Antibody Fv design against an Alienimonas californiensis helix-turn-helix domain protein

Target: MLSPFPPVESNDPFRVLLTPREAADVLGISERKLRDVTVPHGNLPRVMVGRCVRYRPAALEAWAAGREEAAAGDD

Starting Fv, with heavy (HC) and light (LC) chains each numbered sequentially: VH: QVQLQQSGAELVRPGTSVKISCKASGYTFTDSSIGWVKQRPGHGLEWIGDIYLDADYTNYNEKFKGKATLTADTSSSTAYMQLSSLTSEDSAVYFCATSHRRRLYWGQGTTLTVSS VL: DIQMTQSSSSFSVSLGDRTTITCKASEDVSSWLAWFQQKPGNAPRLLISGASNLQTGVPSRFSGSGSGKDYTLSITSLQTEDVATYYCQQSFSDTVTFGGGTKLEIK

The predicted pose of the binder on its target:
């Protein structure tokens, strides 16, 4: 379930690439669950920065919106 | 205590290059990114880019690609911004900034004046 | 790039009054919006992140609200130390952009 409010922990306005911990906080899920929904295991896009996984805010928001749309379409 | 100390004011001629430094202390340098901001009177604040020190990765505002080059020296805990092919449009105050434990810290600013 | 518009470049406001500063984004920024205060000769100071999250050490007379494209910084009971220029900033897109700033002055 996506949290309706951004976590307070995301306080770096200059970092356009979020860490897995920050991204998980934004989505209201565990880091393990985040990994499970991230490419290639799921469809949440990632950005590879060296060996580190990073996330864009727009990708997180689009992914969350798609889940809401899919959930609304299911009976 | 987290501190960012920038190099001093620069007065330079058009067509040259300048390198501004931002020395970090009070935290583990590679744990955070360093962002750079330009401020010119009448033009507000412009984000130049940031450098991710744990992966040696740099993300630029497209407007500043070719103008700014962001680098770092982890052994001295210093981030650098080089500005090339200077014009009067590059005259500004430049700030470096970093986040540590969810607080934003700024350098004191470096004034660059490009004069013929 | 997402353009951030602050429609008023300056205000004059009386001590103790309530004031609001508005910021409009050219695209939905989903509350990935920050407010900064800057006084002459100083670096900007982060007041609010995530549209409404007040930063530690910032007086509670400051608050932020809004969603989508439209955001507001509110200051209740204005104090002399609140004389500054205020900038909004989005970090939703790949390029961070700032509003043009709103200068707040005391009558």
């Amino acid at each position: 379930m996506l949290s309706p409010f951004p976590p307070v922990e995301s306080n770096d306005p200059f970092r356009v690439l979020l860490t897995p911990r920050e991204a998980a906080d934004v989505l209201g899920i565990s880091e393990r669950k985040l990994r499970d929904v991230t490419v290639p295991h799921g469809n949440l896009p990632r950005v590879m920065v060296g060996r580190c996984v990073r996330y864009r805010p727009a990708a997180l928001e689009a992914w969350a919106a798609g889940r809401e749309e899919a959930a609304a379409g299911d009976d | 205590q987290v501190q960012l100390q920038q190099s001093g004011a620069e007065l330079v001629r058009p067509g040259t290059s300048v390198k501004i430094s931002c020395k970090a202390s009070g935290y583990t340098f590679t744990d955070s990114s360093i962002g750079w901001v330009k401020q010119r009177p009448g033009h507000g604040l412009e984000w130049i880019g940031d450098i991710y020190l744990d992966a040696d990765y740099t993300n630029y505002n497209e407007k500043f690609k070719g103008k700014a080059t962001l680098t770092a020296d982890t052994s001295s805990s210093t981030a650098y911004m080089q500005l090339s092919s200077l014009t009067s449009e590059d005259s500004a105050v430049y700030f470096c900034a970093t986040s540590h434990r969810r607080r934003l810290y700024w350098g004191q600013g470096t004034t660059l004046t490009v004069s013929s | 790039d997402i353009q951030m518009t602050q429609s008023s470049s300056s205000f004059s406001v009386s001590l103790g009054d309530r004031t609001t500063i508005t910021c409009k984004a050219s695209e939905d920024v989903s509350s990935w919006l920050a407010w900064f205060q800057q006084k002459p000769g100083n670096a900007p100071r982060l007041l609010i992140s995530g549209a409404s999250n007040l930063q530690t050490g910032v007086p509670s007379r400051f608050s932020g609200s809004g969603s989508g494209k439209d955001y507001t910084l509110s200051i209740t009971s204005l104090q002399t130390e609140d004389v500054a220029t205020y900038y909004c900033q989005q970090s939703f897109s790949d390029t961070v952009t700032f509003g043009g700033g709103t200068k707040l002055e005391i009558k």

All structures and binding effects here came from computation, not experiment.

Round 1 combined HC D31→T, HC R102→N and LC F92→P, and came out far behind the starting design in the prediction. The complex could no longer be placed reliably. HC R102 had rested on target E9 and N11, and LC F92 on target P57, A58 and E61, while HC D31 had no lasting contact. Proline may have both removed aromatic packing and distorted CDR-L3.

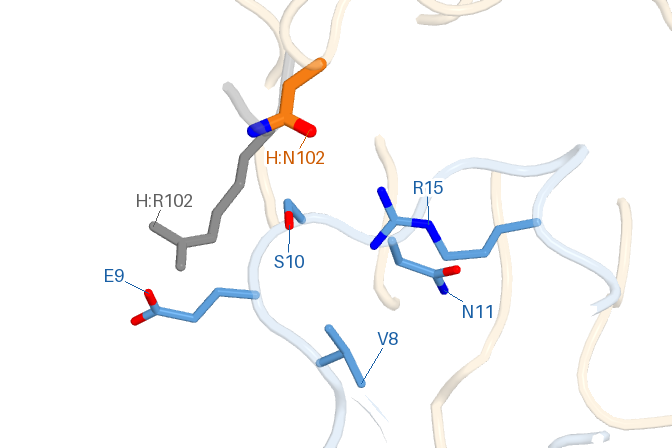
HC R102→N, with the old side chain gray, the new one orange, and target V8, E9, S10, N11 and R15 blue. Each close-up shows one of several predicted models, with close polar atoms joined by dashes; a bond that most other predictions lack is treated as absent in the text.

In round 2, HC D31→R, LC S30→Y and LC S93→T came out level with the start, which remained the parent sequence. HC 31 stayed clear of the target, LC Y30 lay against target E61 as serine had, and LC 93 still only grazed target V16.

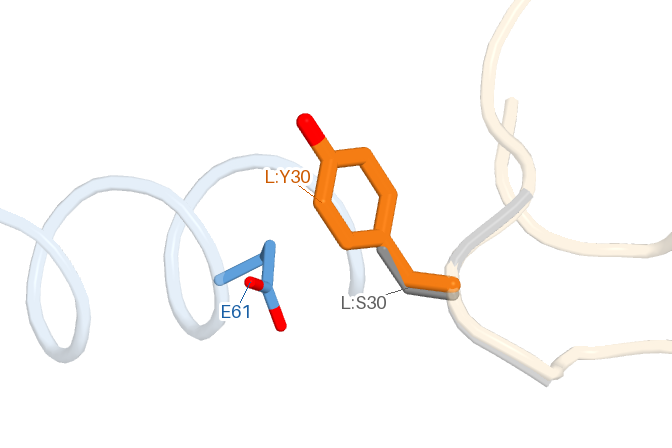
LC S30→Y beside target E61.

Round 3 tried HC R102→H, HC L104→Y and LC W32→H. The variant fell far behind in the prediction, with no dependable binding mode. HC L104 had packed against target P13 and F14, and LC W32 had covered target L18, V26 and P57 while hydrogen-bonding to E61. A smaller, more polar histidine would probably cover that patch poorly, though the effect was not isolated.

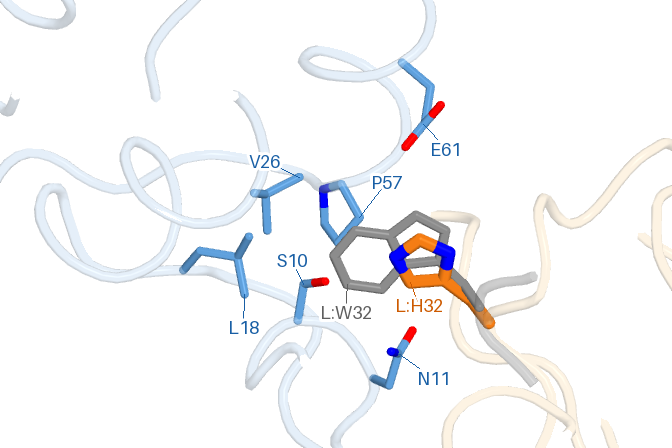
LC W32→H with target S10, N11, L18, V26, P57 and E61.

HC S99→Q, LC G50→S and LC Q89→E, in round 4, roughly tied with the parent sequence and were not kept. HC 99 still met target D12, and LC 50 lost only a faint touch on target P6. LC E89 gave up glutamine's packing and backbone hydrogen bond at target P13, which suggested that these were dispensable here.

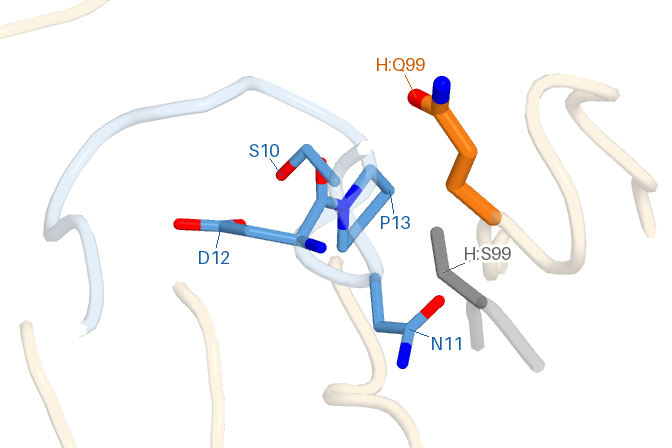
HC S99→Q with target S10, N11, D12 and P13.

Round 5 introduced HC Y52→F, LC S93→G and LC D94→W, came out ahead in the prediction, and became the parent sequence. HC F52 still packed on target R15 and L17, without tyrosine's hydrogen bond to the L17 backbone. LC W94 lay against target R56, where aspartate had formed a salt bridge, and LC G93 brushed target V16 and R56. An indole offers arginine a broad face and is cheaper to desolvate than a carboxylate, which may have outweighed the lost polar bonds.

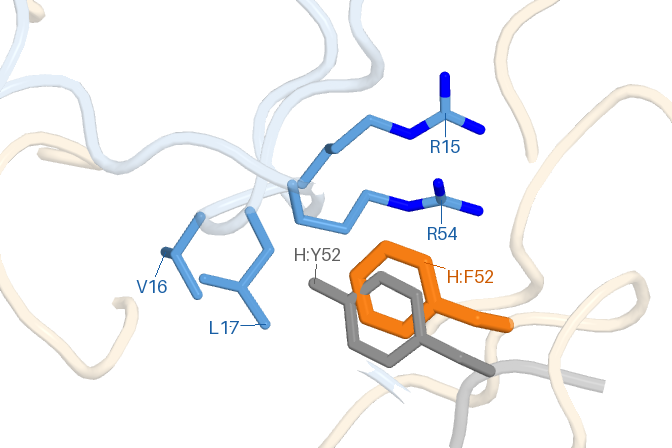
HC Y52→F with target R15, V16, L17 and R54.

With HC S33→D, LC W32→Y and LC Q89→F, round 6 landed far behind in the prediction. HC D33 formed a salt bridge with target R15 but sat near the like-charged target D12. LC Y32 kept its hold on target P57 and E61 yet lost L18 and V26. LC F89 traded a backbone hydrogen bond for packing on target F14, and LC V96 lost contact with F14, possibly through crowding.

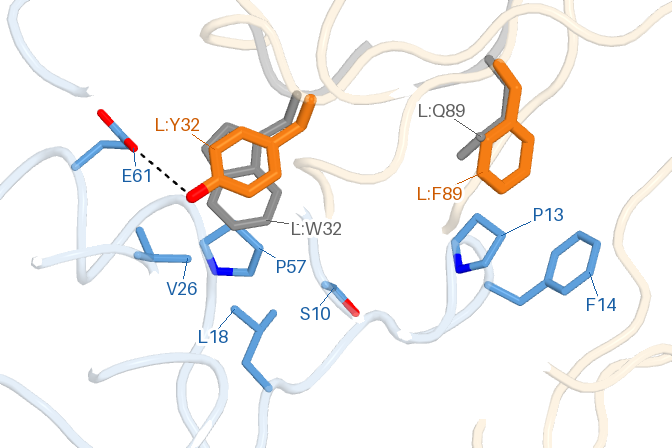
LC W32→Y and LC Q89→F with target S10, P13, F14, L18, V26, P57 and E61.

Round 7, made up of HC A55→E, LC S91→V and LC V96→S, came out behind in the prediction. HC E55 gained a salt bridge to target R54 but left target V49, and LC V91 pressed on target P13. LC S96 only skimmed target F14, which valine had packed against. The new charge pair apparently did not repay the lost nonpolar contact.

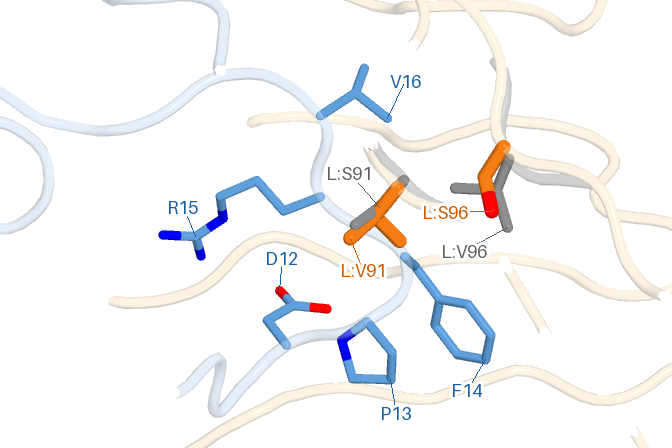
LC S91→V and LC V96→S with target D12, P13, F14, R15 and V16.

The prediction put round 8, HC F52→W with LC S31→V and LC N53→R, behind the parent sequence. HC W52 extended its reach to target V49 and R54, and HC W47 gained a hydrogen bond to the target F14 backbone. LC V31 stayed off the target and LC R53 made only glancing contact. These changes did not explain the setback.

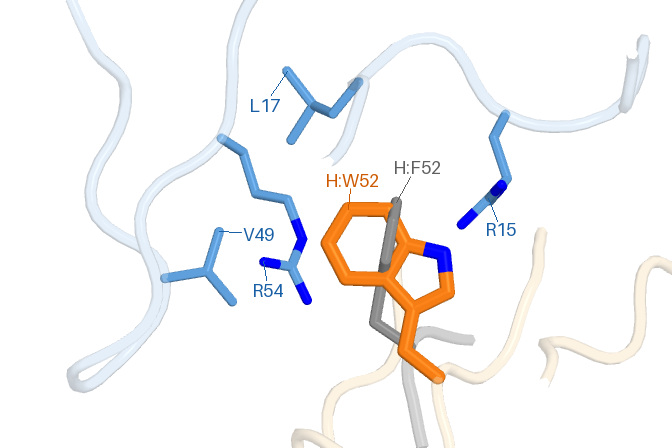
HC F52→W with target R15, L17, V49 and R54.

In round 9, HC S33→E, HC I34→M and LC W94→S came out behind in the prediction. HC E33 paired with target R15, and HC 34 remained out of contact. LC S94 hardly reached target R56, so losing the tryptophan's packing was a plausible cause.

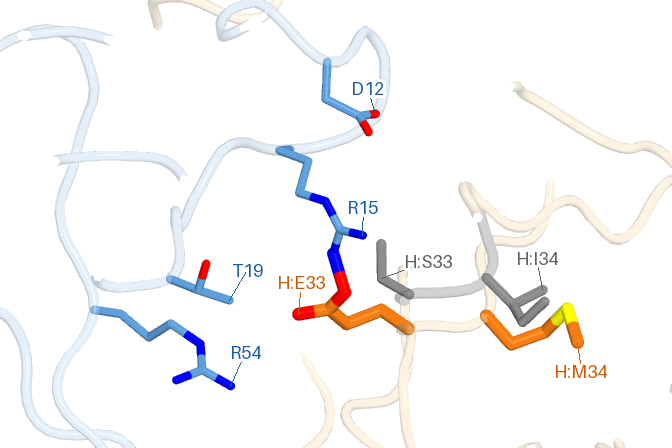
HC S33→E and HC I34→M with target D12, R15, T19 and R54.

Round 10 tested HC D31→S, HC G35→A and HC L104→I, finished about even, and left the parent sequence unchanged. HC I104 covered target P13 and F14 as leucine had. HC A35 picked up target F14 while HC V37 lost it, and HC 31 again touched nothing steadily.

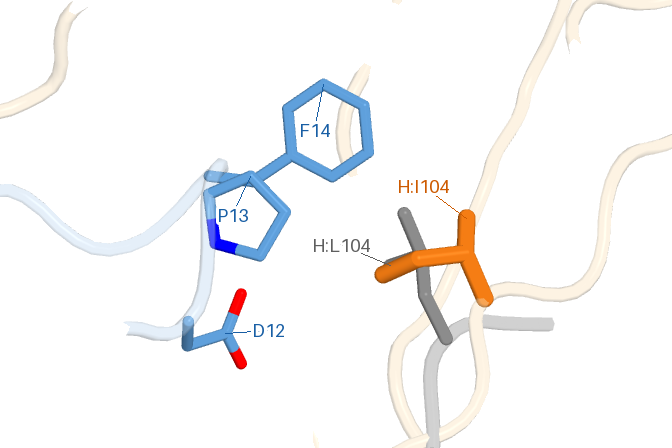
HC L104→I with target D12, P13 and F14.

HC D31→E, HC S33→D and HC R102→H took round 11 ahead in the prediction, and all three were carried forward. Where serine had only grazed the target, HC D33 bridged both target R15 and R54, and HC F52 gained target V49. HC H102 lost arginine's contact with target E9, and HC E31 made none. The double salt bridge was the likeliest source of the gain. The mutations at HC 33 and 102 had appeared in rounds 6 and 3, so those losses probably reflected their companions or context.

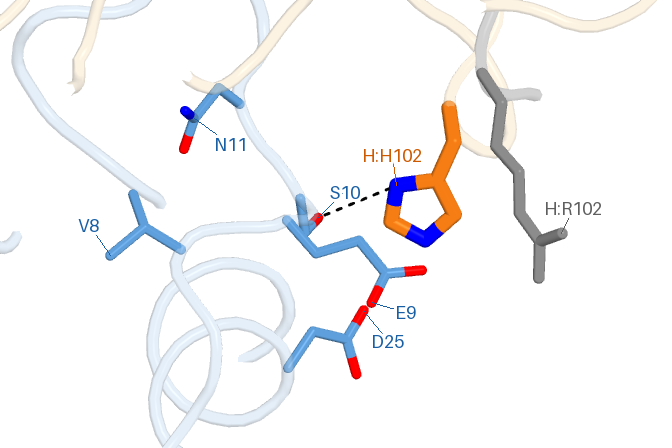
HC R102→H with target V8, E9, S10, N11 and D25.

Round 12 made LC S30→D, LC G50→P and LC G93→Y, and came out far behind, with no reliable complex predicted. LC S30 had touched target E61, which could repel an aspartate. Both glycines had been at the contact's fringe, but replacing them may have strained their loops.

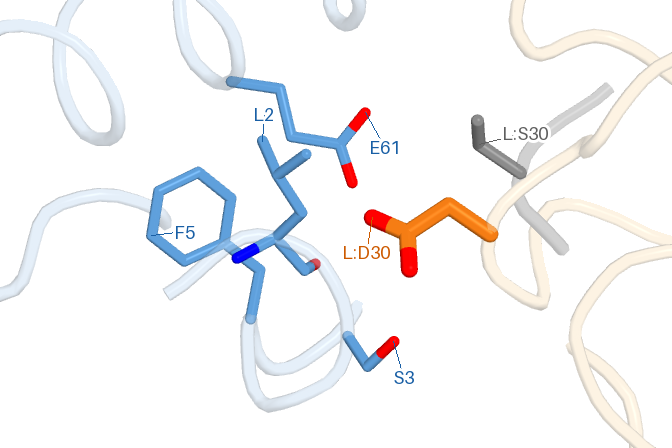
LC S30→D with target L2, S3, F5 and E61.

For round 13, HC A97→L, LC N53→Y and LC S91→M left the design far behind in the prediction. HC L97 still met target F14, and LC M91 packed on target P13, where serine had made only light contact. LC Y53 moved to target P6, abandoning target E9 and a hydrogen bond to the V8 backbone, while HC F52 lost target R54. Two larger side chains may have overfilled the space around target P13 and F14.

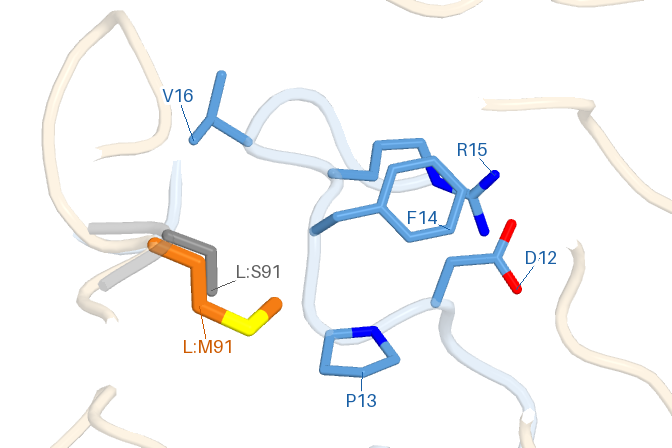
LC S91→M with target D12, P13, F14, R15 and V16.

Round 14 brought together HC D33→E, LC N53→R and LC W94→S, and trailed far behind in the prediction. HC E33 kept the bridge to target R15 but not R54, and LC S94 again lost the packing on target R56. LC R53 hydrogen-bonded to target N11 instead of V8. HC F52, HC A55 and LC Q89 also lost contacts. As in round 9, glutamate reached only one arginine, suggesting that aspartate's length suited the site better.

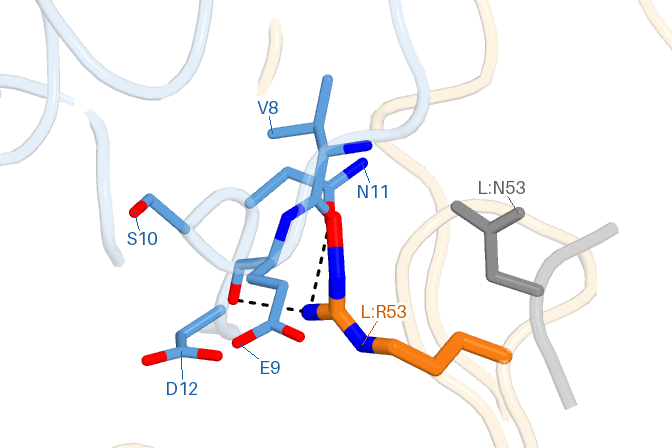
LC N53→R with target V8, E9, S10, N11 and D12.

In round 15, HC S99→E, HC L104→D and LC F92→Y came out far behind, and the prediction settled on no clear arrangement. HC S99 had touched target D12 and HC L104 target P13, so the mutations plausibly put one carboxylate beside another and a second against a nonpolar ring. Any effect on LC 92's packing against target P57, A58 and E61 could not be separated out.

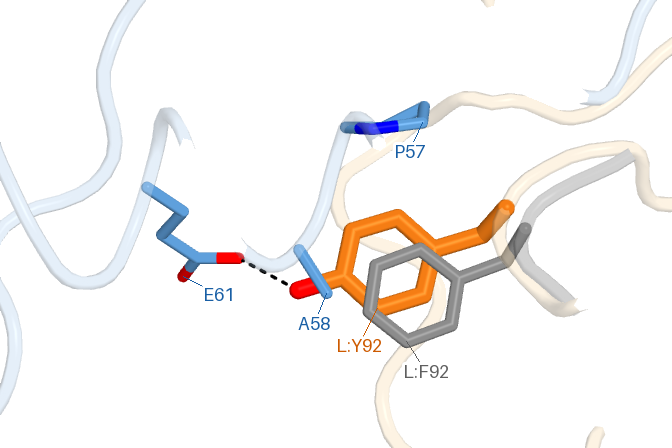
LC F92→Y with target P57, A58 and E61.

The round 16 variant, HC F52→Q, LC S49→A and LC V96→N, came out behind in the prediction. HC Q52 exchanged packing on target L17, V49 and R54 for a hydrogen bond to R54, while HC D33 lost its R54 bridge and sat close to target D12. LC A49 lost slight contacts. LC N96 stayed on target F14 and added backbone hydrogen bonds to P13 and F14, which apparently could not offset the losses.

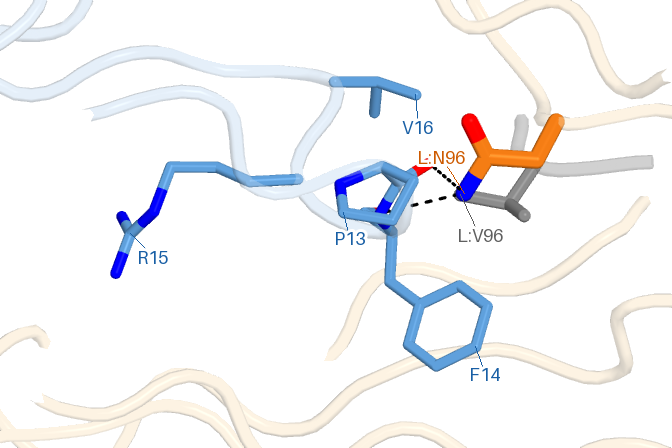
LC V96→N with target P13, F14, R15 and V16.

Round 17 applied HC S32→T, HC D33→L and LC G93→D, and dropped far behind in the prediction. HC L33 lost both salt bridges and lay against target D12, while HC T32 made no contact. The binder shifted, HC F52 and HC D54 let go of target R54, and HC D50 approached target D12. LC D93 gained a salt bridge to target R56, but losing the hold on target R15 and R54 probably mattered more.

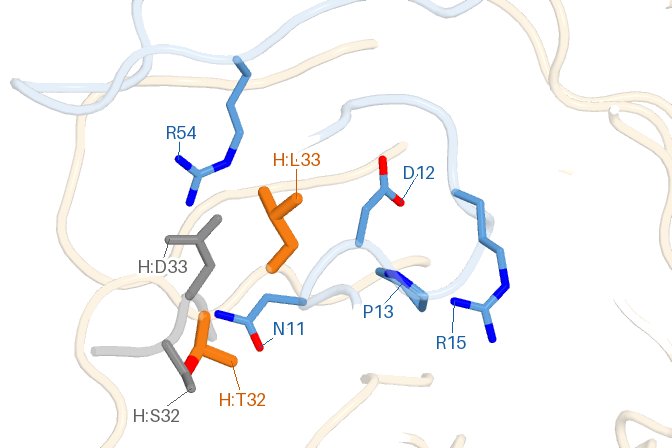
HC D33→L and HC S32→T with target N11, D12, P13, R15 and R54.

In round 18, HC T58→V, HC A97→V and HC S99→T came out ahead in the prediction and were kept. HC V58 made no contact, HC V97 stayed on target F14, and HC T99 packed on target R15 rather than D12. HC H102 now hydrogen-bonded to target D12 and D25, though LC Q89 lost its bond to the target P13 backbone. The modestly larger side chains may have settled CDR-H3 into a better position.

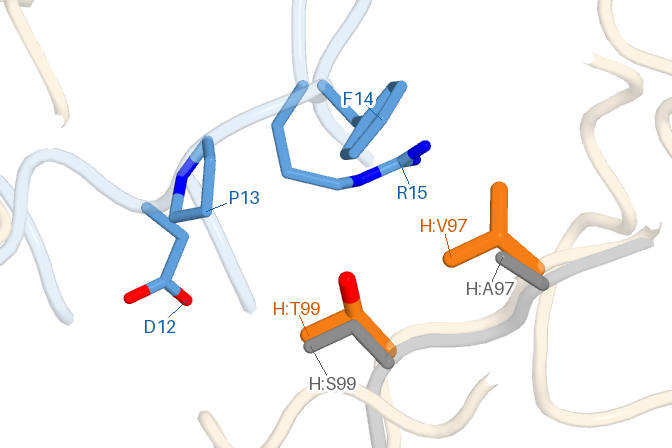
HC S99→T and HC A97→V with target D12, P13, F14 and R15.

This was the best design overall, far ahead of the start in the prediction and with a confidently modelled interface. It combined the mutations of rounds 5, 11 and 18.

Final Fv: VH: QVQLQQSGAELVRPGTSVKISCKASGYTFTESDIGWVKQRPGHGLEWIGDIFLDADYVNYNEKFKGKATLTADTSSSTAYMQLSSLTSEDSAVYFCVTTHRHRLYWGQGTTLTVSS VL: DIQMTQSSSSFSVSLGDRTTITCKASEDVSSWLAWFQQKPGNAPRLLISGASNLQTGVPSRFSGSGSGKDYTLSITSLQTEDVATYYCQQSFGWTVTFGGGTKLEIK

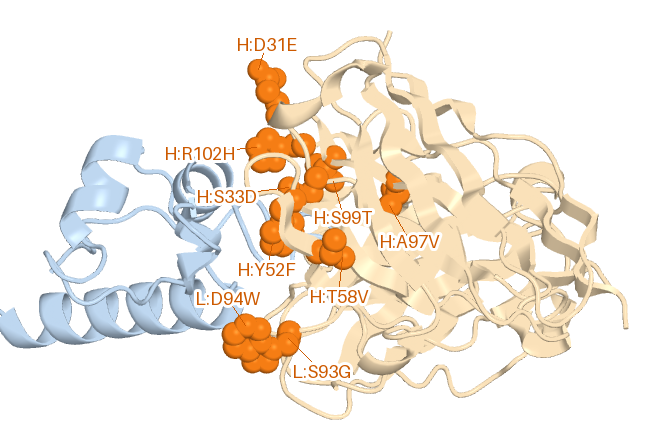
The final complex, with the target pale blue, the binder pale orange and side chains that differ from the start as orange spheres.

The predictions favored a snug, largely nonpolar pocket for target P13 and F14, built from HC V37, W47, V97, L104 and W106 and LC F36, L46, V96 and F98. They favored aspartates at HC 33 and 54 for target R15 and R54, and phenylalanine at HC 52 over target L17 and V49. On the light chain, they favored LC W32 across target L18, V26 and P57, LC F92 against target P57, A58 and E61, and LC W94 on target R56. A small side chain at HC 99 and histidine at HC 102 suited the stretch around target D12, while HC 31 tolerated varied residues.

Since mutations always came in threes, the cautions are inferences. The predictions argued against much extra bulk or a charge at HC 104, large residues at HC 97 or LC 91, shrinking the two LC tryptophans, prolines in the LC loops, and acids facing target D12 or E61 without a basic partner. Added hydrogen bonds or salt bridges generally did not pay when nonpolar packing was lost alongside them.